Biochemist: The target is a DUF7673 domain-containing protein from Pseudomonadota, possibly just one domain of it, and the binder is a nanobody.

Target sequence: METTQLEALKRLWVIAQGTSGQCRRVAGFLLCLYNGQRFPFDMTEFRGLDSDIFKDCLQVLILDYNPKKEIHELLNLSSNDFEKLAIDWQIEAKNN

Starting nanobody: EVQLVESGGGLVQAGGSLRLSCVASGIISSSSIMAWYRQPPGNERDWVATIVEKYTAYADSVKGRFTVSRDNAKNTLYLQMNSLEPEDTATYYCWDMDERIWGQGTLVTVSS

Here is the predicted structure of the unmutated complex.
């Protein structure tokens, strides 16, 4: 049986593959957890999420607070999957 | 150990429809991420659709034409493919992301 936080992470990953404005916000959140220096996240983006999706983000923050693995590893994915997510949404890495 | 078996592939004319099934031999968690991929002849495997619980996502090339669904009581993942085009010709695979297992594939050929 999987934890509540891992189930939330899995839902957010699938949501991030969608096409709506809140799907983009979720993608940005996950990219920040993946690499916050390259992909900073504006916390006010949470205001654009449905409440159940926002609660899932809170569960994922609890999960990532004491991580045993990187966020992409918890999903059984590679860094390439997250790099593709950034490309698909045209979310540019911060490289100054 | 869970095994995945796809079925429902075949030859269909452009504009037609097919429904693919993927049956799991073991219990799949209702919260597992399941997906369909396809491999066109001579090409790499491409993502098609993903489902977890009520949430679904689709590749742009199939959006509006394909519908992924699951029946947890039957341990079965479905792909309803409508308005098929020759470019949809591929071997279709189901994927269980949690177990990291692929099915054997089912061939779909779309003729013009």
């Amino acid at each position: 049986m999987e934890t509540t936080q891992l189930e939330a992470l899995k839902r957010l990953w699938v949501i991030a593959q969608g096409t709506s404005g809140q799907c983009r916000r979720v993608a940005g959140f996950l990219l920040c957890l993946y690499n916050g220096q390259r992909f900073p996240f504006d916390m006010t983006e949470f205001r654009g999420l449905d409440s159940d999706i926002f609660k899932d983000c809170l569960q994922v923050l609890i999960l990532d607070y004491n991580p045993k693995k990187e966020i992409h590893e918890l999903l059984n994915l590679s860094s390439n999957d997250f790099e593709k997510l950034a490309i698909d949404w045209q979310i540019e890495a911060k490289n100054n | 150990e869970v095994q995945l078996v796809e079925s429902g592939g075949g030859l269909v004319q452009a504009g037609g429809s097919l429904r693919l099934s993927c049956v799991a031999s073991g219990i799949i968690s209702s919260s597992s991420i399941m997906a369909w991929y396809r491999q066109p002849p001579g090409n790499e495997r491409d993502w098609v659709a993903t489902i977890v619980e009520k949430y679904t996502a689709y590749a742009d090339s199939v959006k509006g034409r394909f519908t992924v669904s699951r029946d947890n009581a039957k341990n079965t993942l479905y792909l309803q493919m409508n308005s098929l085009e020759p470019e949809d010709t591929a071997t279709y695979y189901c994927w269980d992301m949690d177990e990291r297992i692929w099915g054997q594939g089912t061939l779909v050929t779309v003729s013009s």

Where is the site?

Structural biologist: It spans a helical stretch of the target, including Glu7, Lys10, Arg11, Val14, Ile15 and Gln17, and a patch formed by Leu75, Asn76 and Leu77. Both the structures and the binding changes come from computation, not measurement. Nanobody numbering is sequential, and each mutant is compared with the parent, the best design so far.

Biochemist: The nanobody's Thr56, in CDR2, grazes the target's Val14. Is Thr56Arg predicted to improve on the parent?

Structural biologist: No, it is a large step backward, and no reliable pose emerges. A long, charged side chain may fit poorly beside that hydrophobic residue.

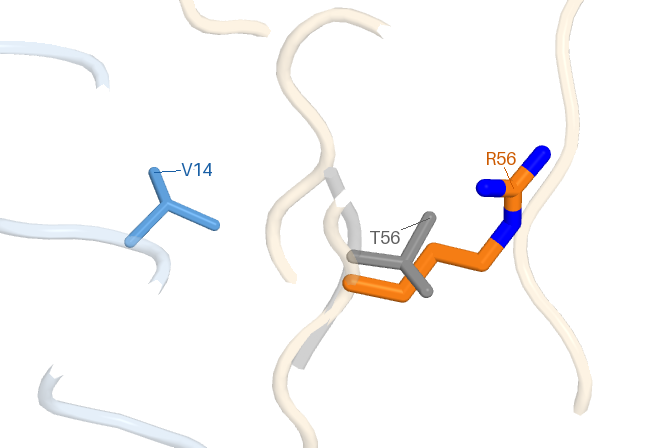
Thr56Arg near target Val14, with the old side chain in gray, the new one in orange and target residues in blue. Dashes in these pictures mark polar contacts in a single prediction; some don't hold up in repeat predictions, and the text doesn't count them.

Biochemist: Would Thr56Ile, at that same light contact with Val14, be a predicted gain or loss?

Structural biologist: A large loss, again with an uncertain pose. Charge alone cannot explain both results, so threonine's small size or hydroxyl may matter.

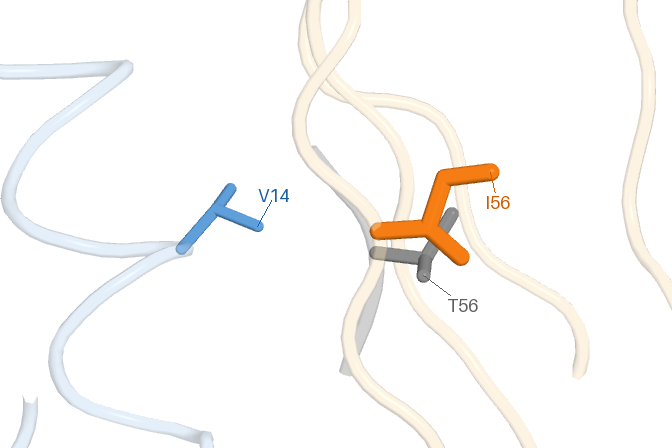
Thr56Ile beside target Val14.

Biochemist: Ser32, in CDR1, only brushes the target's Lys10. Is modelled binding lost with Ser32Thr?

Structural biologist: No, it rises sharply, and this mutant becomes the parent. Thr32 has no persistent target contact, so the contacts don't explain the gain. Its added methyl might steady the loop.

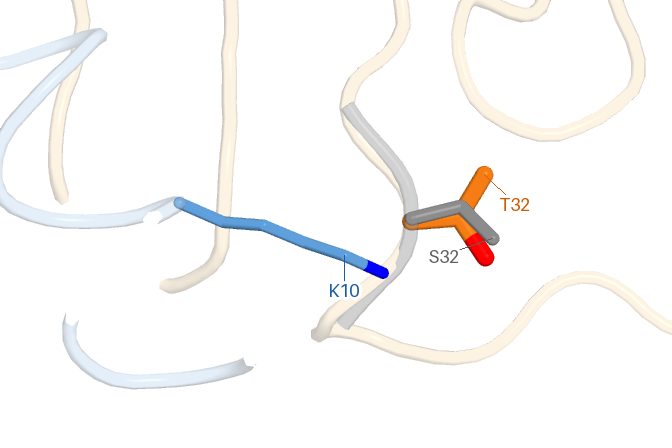
Ser32Thr with target Lys10.

Biochemist: Glu99, in CDR3, makes no lasting contact with the target. What is the expected affinity change for Glu99Arg?

Structural biologist: None to speak of, so the parent stays. Arg99 finds no steady partner either, which probably makes the charge reversal harmless. The nanobody's Arg100 loses its hydrogen bond to target Asn76 without evident cost.

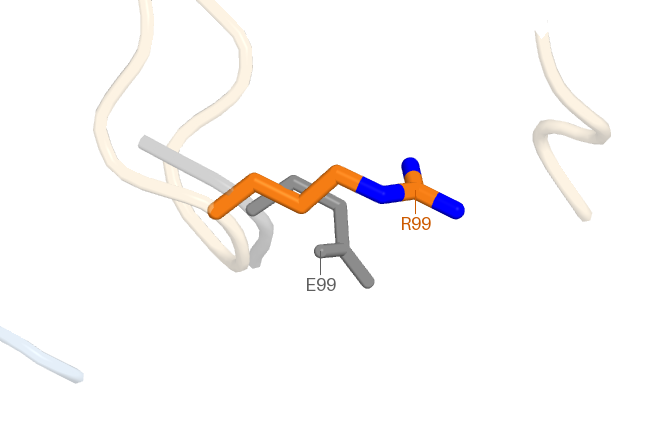
Glu99Arg, with no target residue close enough to draw.

Biochemist: Ser31, in CDR1, rests against the target's Glu7 and has a backbone hydrogen bond with Lys10. Does Ser31Asp enhance predicted binding?

Structural biologist: No, it greatly reduces it, and the placement becomes uncertain. A carboxylate beside Glu7 would plausibly be repelled.

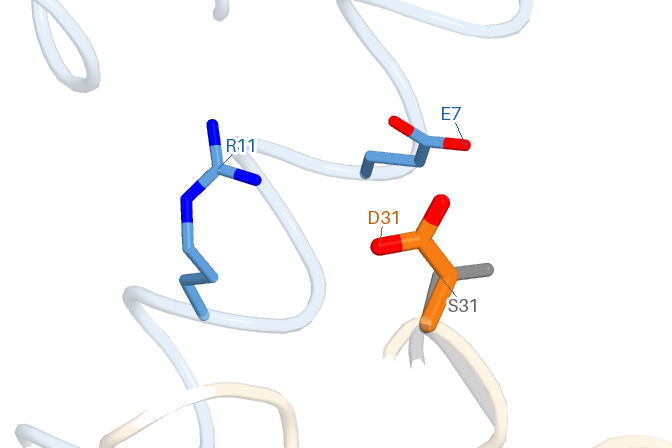
Ser31Asp laid onto the parent's pose, with target Glu7 and Arg11.

Biochemist: Ala57, in CDR2, lies against the target's Gln17. Is Ala57Leu a predicted improvement?

Structural biologist: No, a major setback, with no dependable pose. Alanine's methyl may take up all the available room.

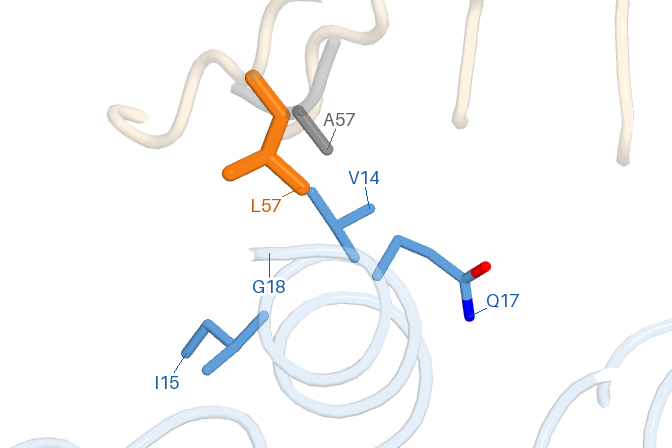
Ala57Leu with target Val14, Ile15, Gln17 and Gly18.

Biochemist: Tyr55, also in CDR2, packs against the target's Arg11 and Ile15. Is Tyr55Leu a modelled gain or loss?

Structural biologist: A heavy loss, and the model cannot place the nanobody with confidence. In the parent's pose, leucine may be a poor stand-in for a flat, hydroxyl-bearing ring.

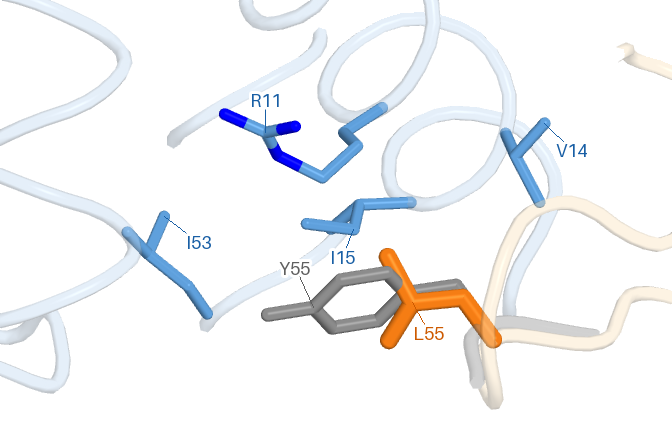
Tyr55Leu with target Arg11, Val14, Ile15 and Ile53.

Biochemist: Arg100, in CDR3, leans on the target's Asn76 and hydrogen-bonds to it. Is predicted binding lost with Arg100Glu?

Structural biologist: Yes, it declines. Glu100 keeps the packing but not the hydrogen bond. That bond also disappears harmlessly in Glu99Arg, so the added negative charge, next to the nanobody's Asp98 and Glu99, may matter more.

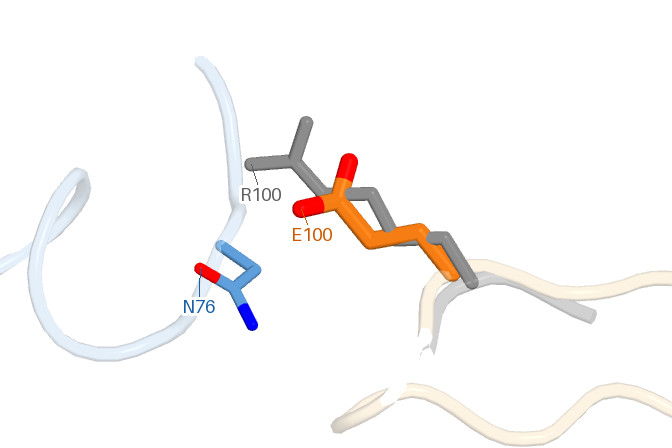
Arg100Glu beside target Asn76.

Biochemist: Asp98, in CDR3, forms a salt bridge with the target's Lys10 and a backbone hydrogen bond with Asn76. What affinity change is expected for Asp98Glu?

Structural biologist: A large decrease. Glu98 keeps both interactions and also packs against Lys10, while Arg100 loses its hydrogen bond to Asn76. That hardly explains so big a drop. Perhaps the longer side chain makes the salt bridge with poorer geometry.

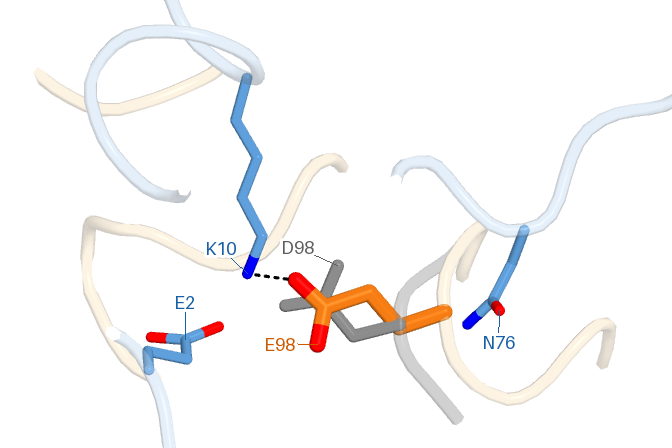
Asp98Glu with target Glu2, Lys10 and Asn76.

Biochemist: Back at Ala57, against the target's Gln17, does Ala57Thr enhance computed binding?

Structural biologist: No, it reduces it severely and leaves the pose in doubt. Polar threonine and nonpolar leucine both fare badly, which suggests that size is the problem.

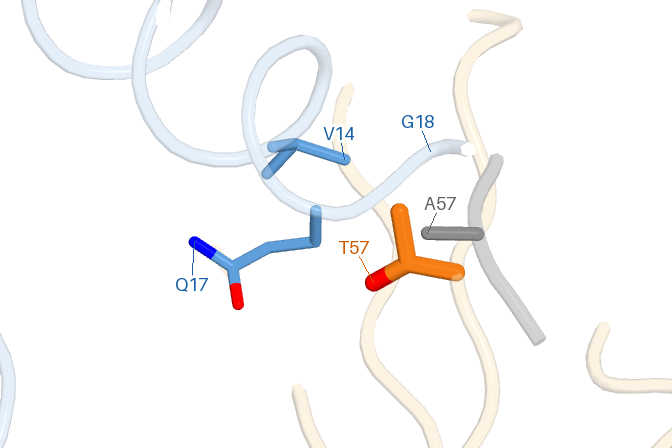
Ala57Thr with target Val14, Gln17 and Gly18.

Biochemist: Ile33, in CDR1, sits against the target's Lys10 and Val14. Is Ile33Thr predicted to beat the parent?

Structural biologist: No, it falls far behind. Thr33 only skims Lys10 and loses Val14, although the nanobody's Tyr55 now reaches that valine. Isoleucine probably supplies nonpolar cover for the valine and the lysine's hydrocarbon stem that a smaller, polar residue cannot.

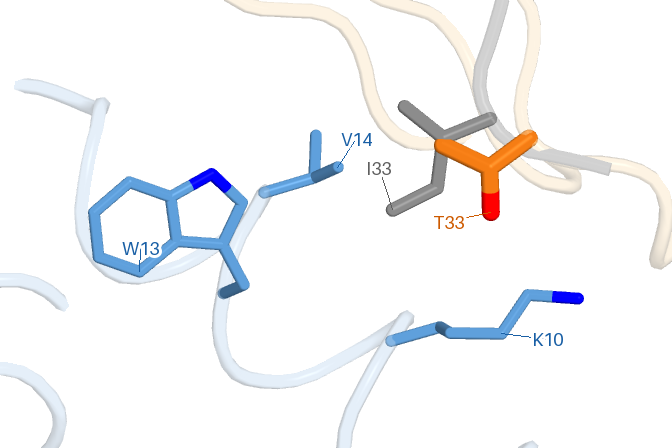
Ile33Thr with target Lys10, Trp13 and Val14.

Biochemist: The nanobody's Val52, in CDR2, contacts the target's Arg11 and Val14. Would Val52Tyr be a predicted gain or loss?

Structural biologist: Neither, so it is not carried forward. Tyr52 packs against Lys10 and Arg11, the nanobody's Tyr55 picks up Val14, and Ser31 loses its packing on Glu7. These exchanges seem to cancel out.

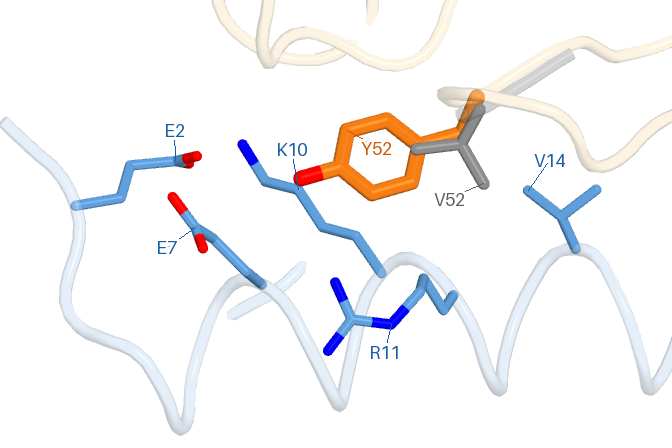
Val52Tyr with target Glu2, Glu7, Lys10, Arg11 and Val14.

Biochemist: Is modelled binding lost with Val52Leu, at the same spot against Arg11 and Val14?

Structural biologist: Yes, it drops steeply, with no trustworthy pose. Since the larger tyrosine is tolerated, leucine's shape is a likelier cause than its bulk.

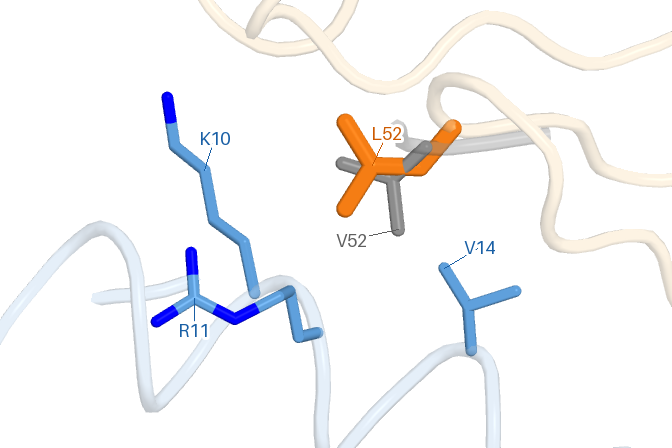
Val52Leu with target Lys10, Arg11 and Val14.

Biochemist: Val52Thr keeps the shape of the valine facing Arg11 and Val14. What is the expected affinity change?

Structural biologist: A large decrease, and the pose is unsettled. Trading a methyl for a hydroxyl probably puts a polar group where close nonpolar packing is needed. Tyrosine's hydroxyl would sit much farther out.

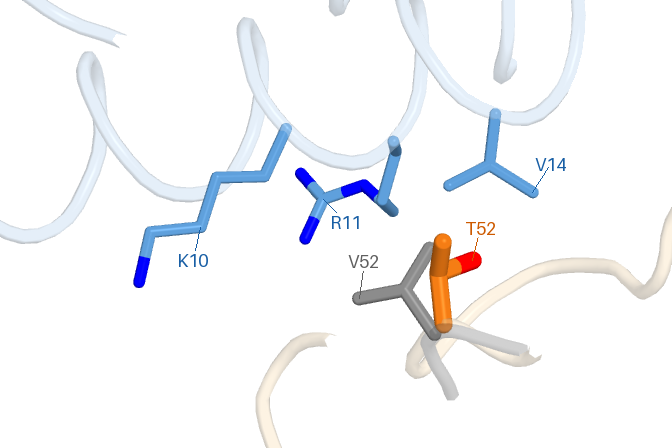
Val52Thr laid onto the parent's pose, with target Lys10, Arg11 and Val14.

Biochemist: Glu99 has no stable partner on the target. Does Glu99Asp enhance predicted binding?

Structural biologist: No, binding is essentially unaltered and the parent stays. Asp99 has no steady contact either, though the nanobody's Met97 now touches target Trp13. This position appears tolerant because it contributes little directly.

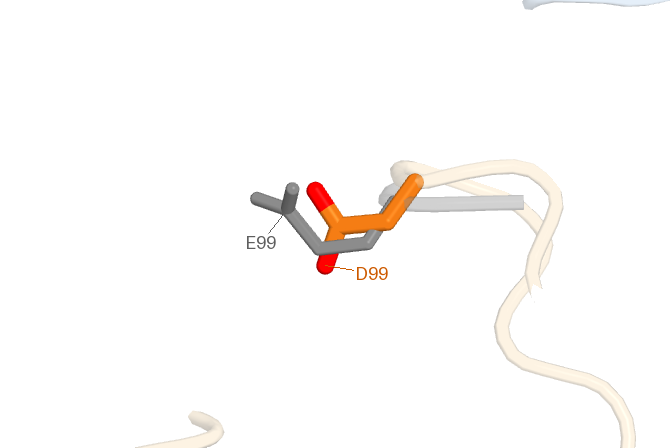
Glu99Asp, with no target residue within drawing range.

Biochemist: Tyr55Phe removes the hydroxyl from the ring lying against the target's Arg11 and Ile15. Is that a predicted improvement?

Structural biologist: No, a big step backward, without a convincing pose. The hydroxyl seems to matter in the parent's arrangement, although no hydrogen bond to the target accounts for that.

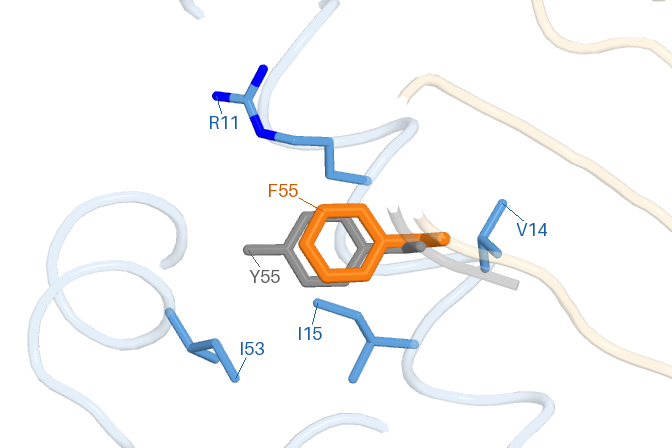
Tyr55Phe with target Arg11, Val14, Ile15 and Ile53.

Biochemist: Met97, in CDR3, nestles against the target's Leu75 and Leu77. Would Met97Gln be a computed gain or loss?

Structural biologist: A gain, and it becomes the parent, retaining Thr32. Gln97 still packs against Leu77, has a backbone hydrogen bond with Asn76, and hydrogen-bonds to the backbone of Leu75. Glutamine has a similar reach to methionine, and its amide probably helps by satisfying exposed backbone between these hydrophobic side chains.

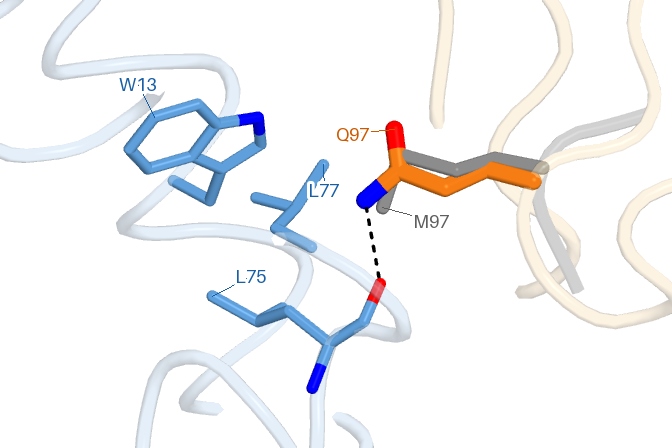
Met97Gln with target Trp13, Leu75 and Leu77.

Biochemist: In this parent, the nanobody's Val52 still touches the target's Arg11 and Val14. Is predicted binding lost with Val52Asp?

Structural biologist: Yes, it falls a long way, and no pose is well supported. Despite the positive charge nearby, burying a carboxylate against Val14 is probably too costly.

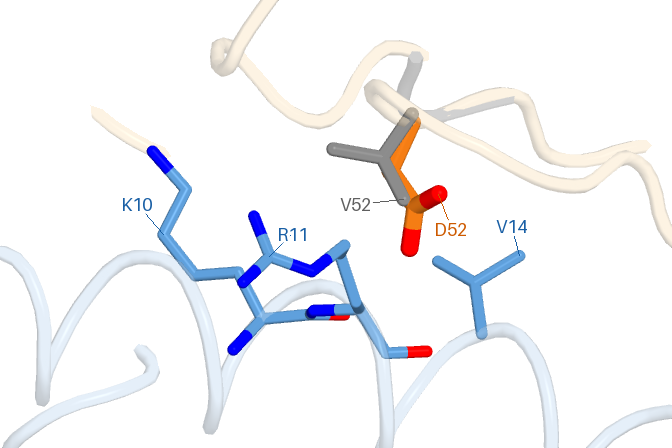
Val52Asp laid onto the parent's pose, with target Lys10, Arg11 and Val14.

Biochemist: Tyr55Gly removes the whole side chain that meets the target's Arg11 and Ile15. What affinity change is expected?

Structural biologist: No appreciable change, so the parent stays. However, the nanobody adopts a different pose, with Gly55 just grazing Val14. Glycine may permit a rearrangement that leucine and phenylalanine do not, so this doesn't show that tyrosine is dispensable in the original pose.

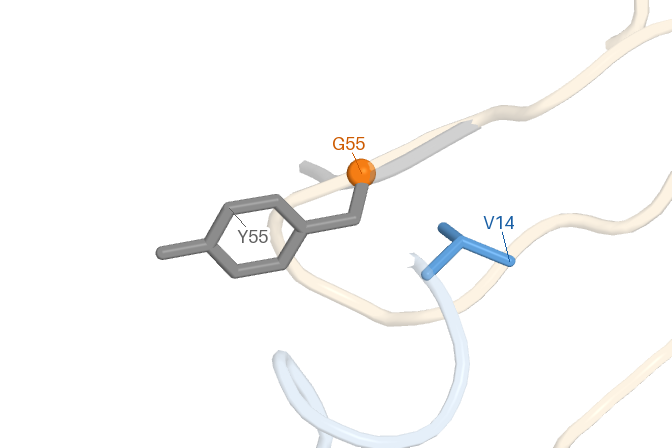
Tyr55Gly with target Val14, the parent being laid onto the new pose.

Biochemist: Which design is best overall?

Structural biologist: Ser32Thr/Met97Gln. It is predicted to bind far better than the starting nanobody, and its interface is modelled with confidence.

Final sequence: EVQLVESGGGLVQAGGSLRLSCVASGIISSSTIMAWYRQPPGNERDWVATIVEKYTAYADSVKGRFTVSRDNAKNTLYLQMNSLEPEDTATYYCWDQDERIWGQGTLVTVSS

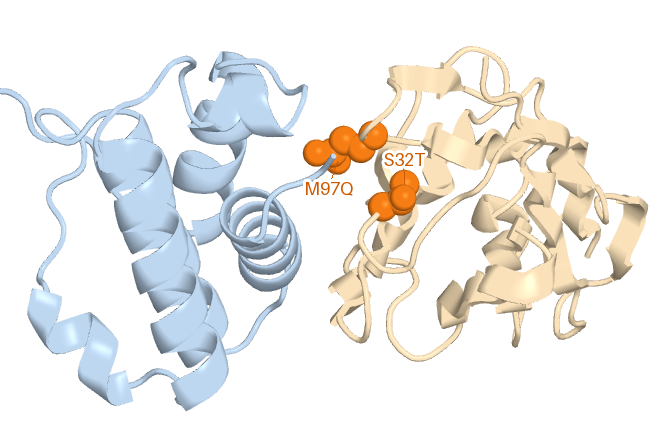
The final complex, with the target in pale blue, the nanobody in pale orange and the Ser32Thr/Met97Gln side chains as orange spheres.

Biochemist: So what does this target want from a binder?

Structural biologist: The predictions favor closely fitted packing over the target's Lys10, Arg11, Val14 and Ile15. On the nanobody, that means isoleucine at 33, valine or tyrosine at 52 and, in this pose, tyrosine at 55. They favor small residues nearby, namely Ser31, Thr56 and Ala57, and threonine over serine at 32, for reasons the contacts don't reveal. The nanobody's Trp47 and Thr50 also pack against the helix, and its Glu53 forms a salt bridge with Arg11, but those positions are untested.

In CDR3, they favor the short Asp98 for pairing with target Lys10, Gln97 for bonding to the backbone around Leu75, and arginine over glutamate at 100, beside Asn76. Position 99 accepts either charge.

They argue against acids at nanobody positions 31, 52 and 100, extra bulk at 56 or 57, and threonine at 33 or 52. Even conservative substitutions such as Val52Leu, Tyr55Phe and Asp98Glu are predicted to be costly, so exact fit appears to matter as much as chemical class.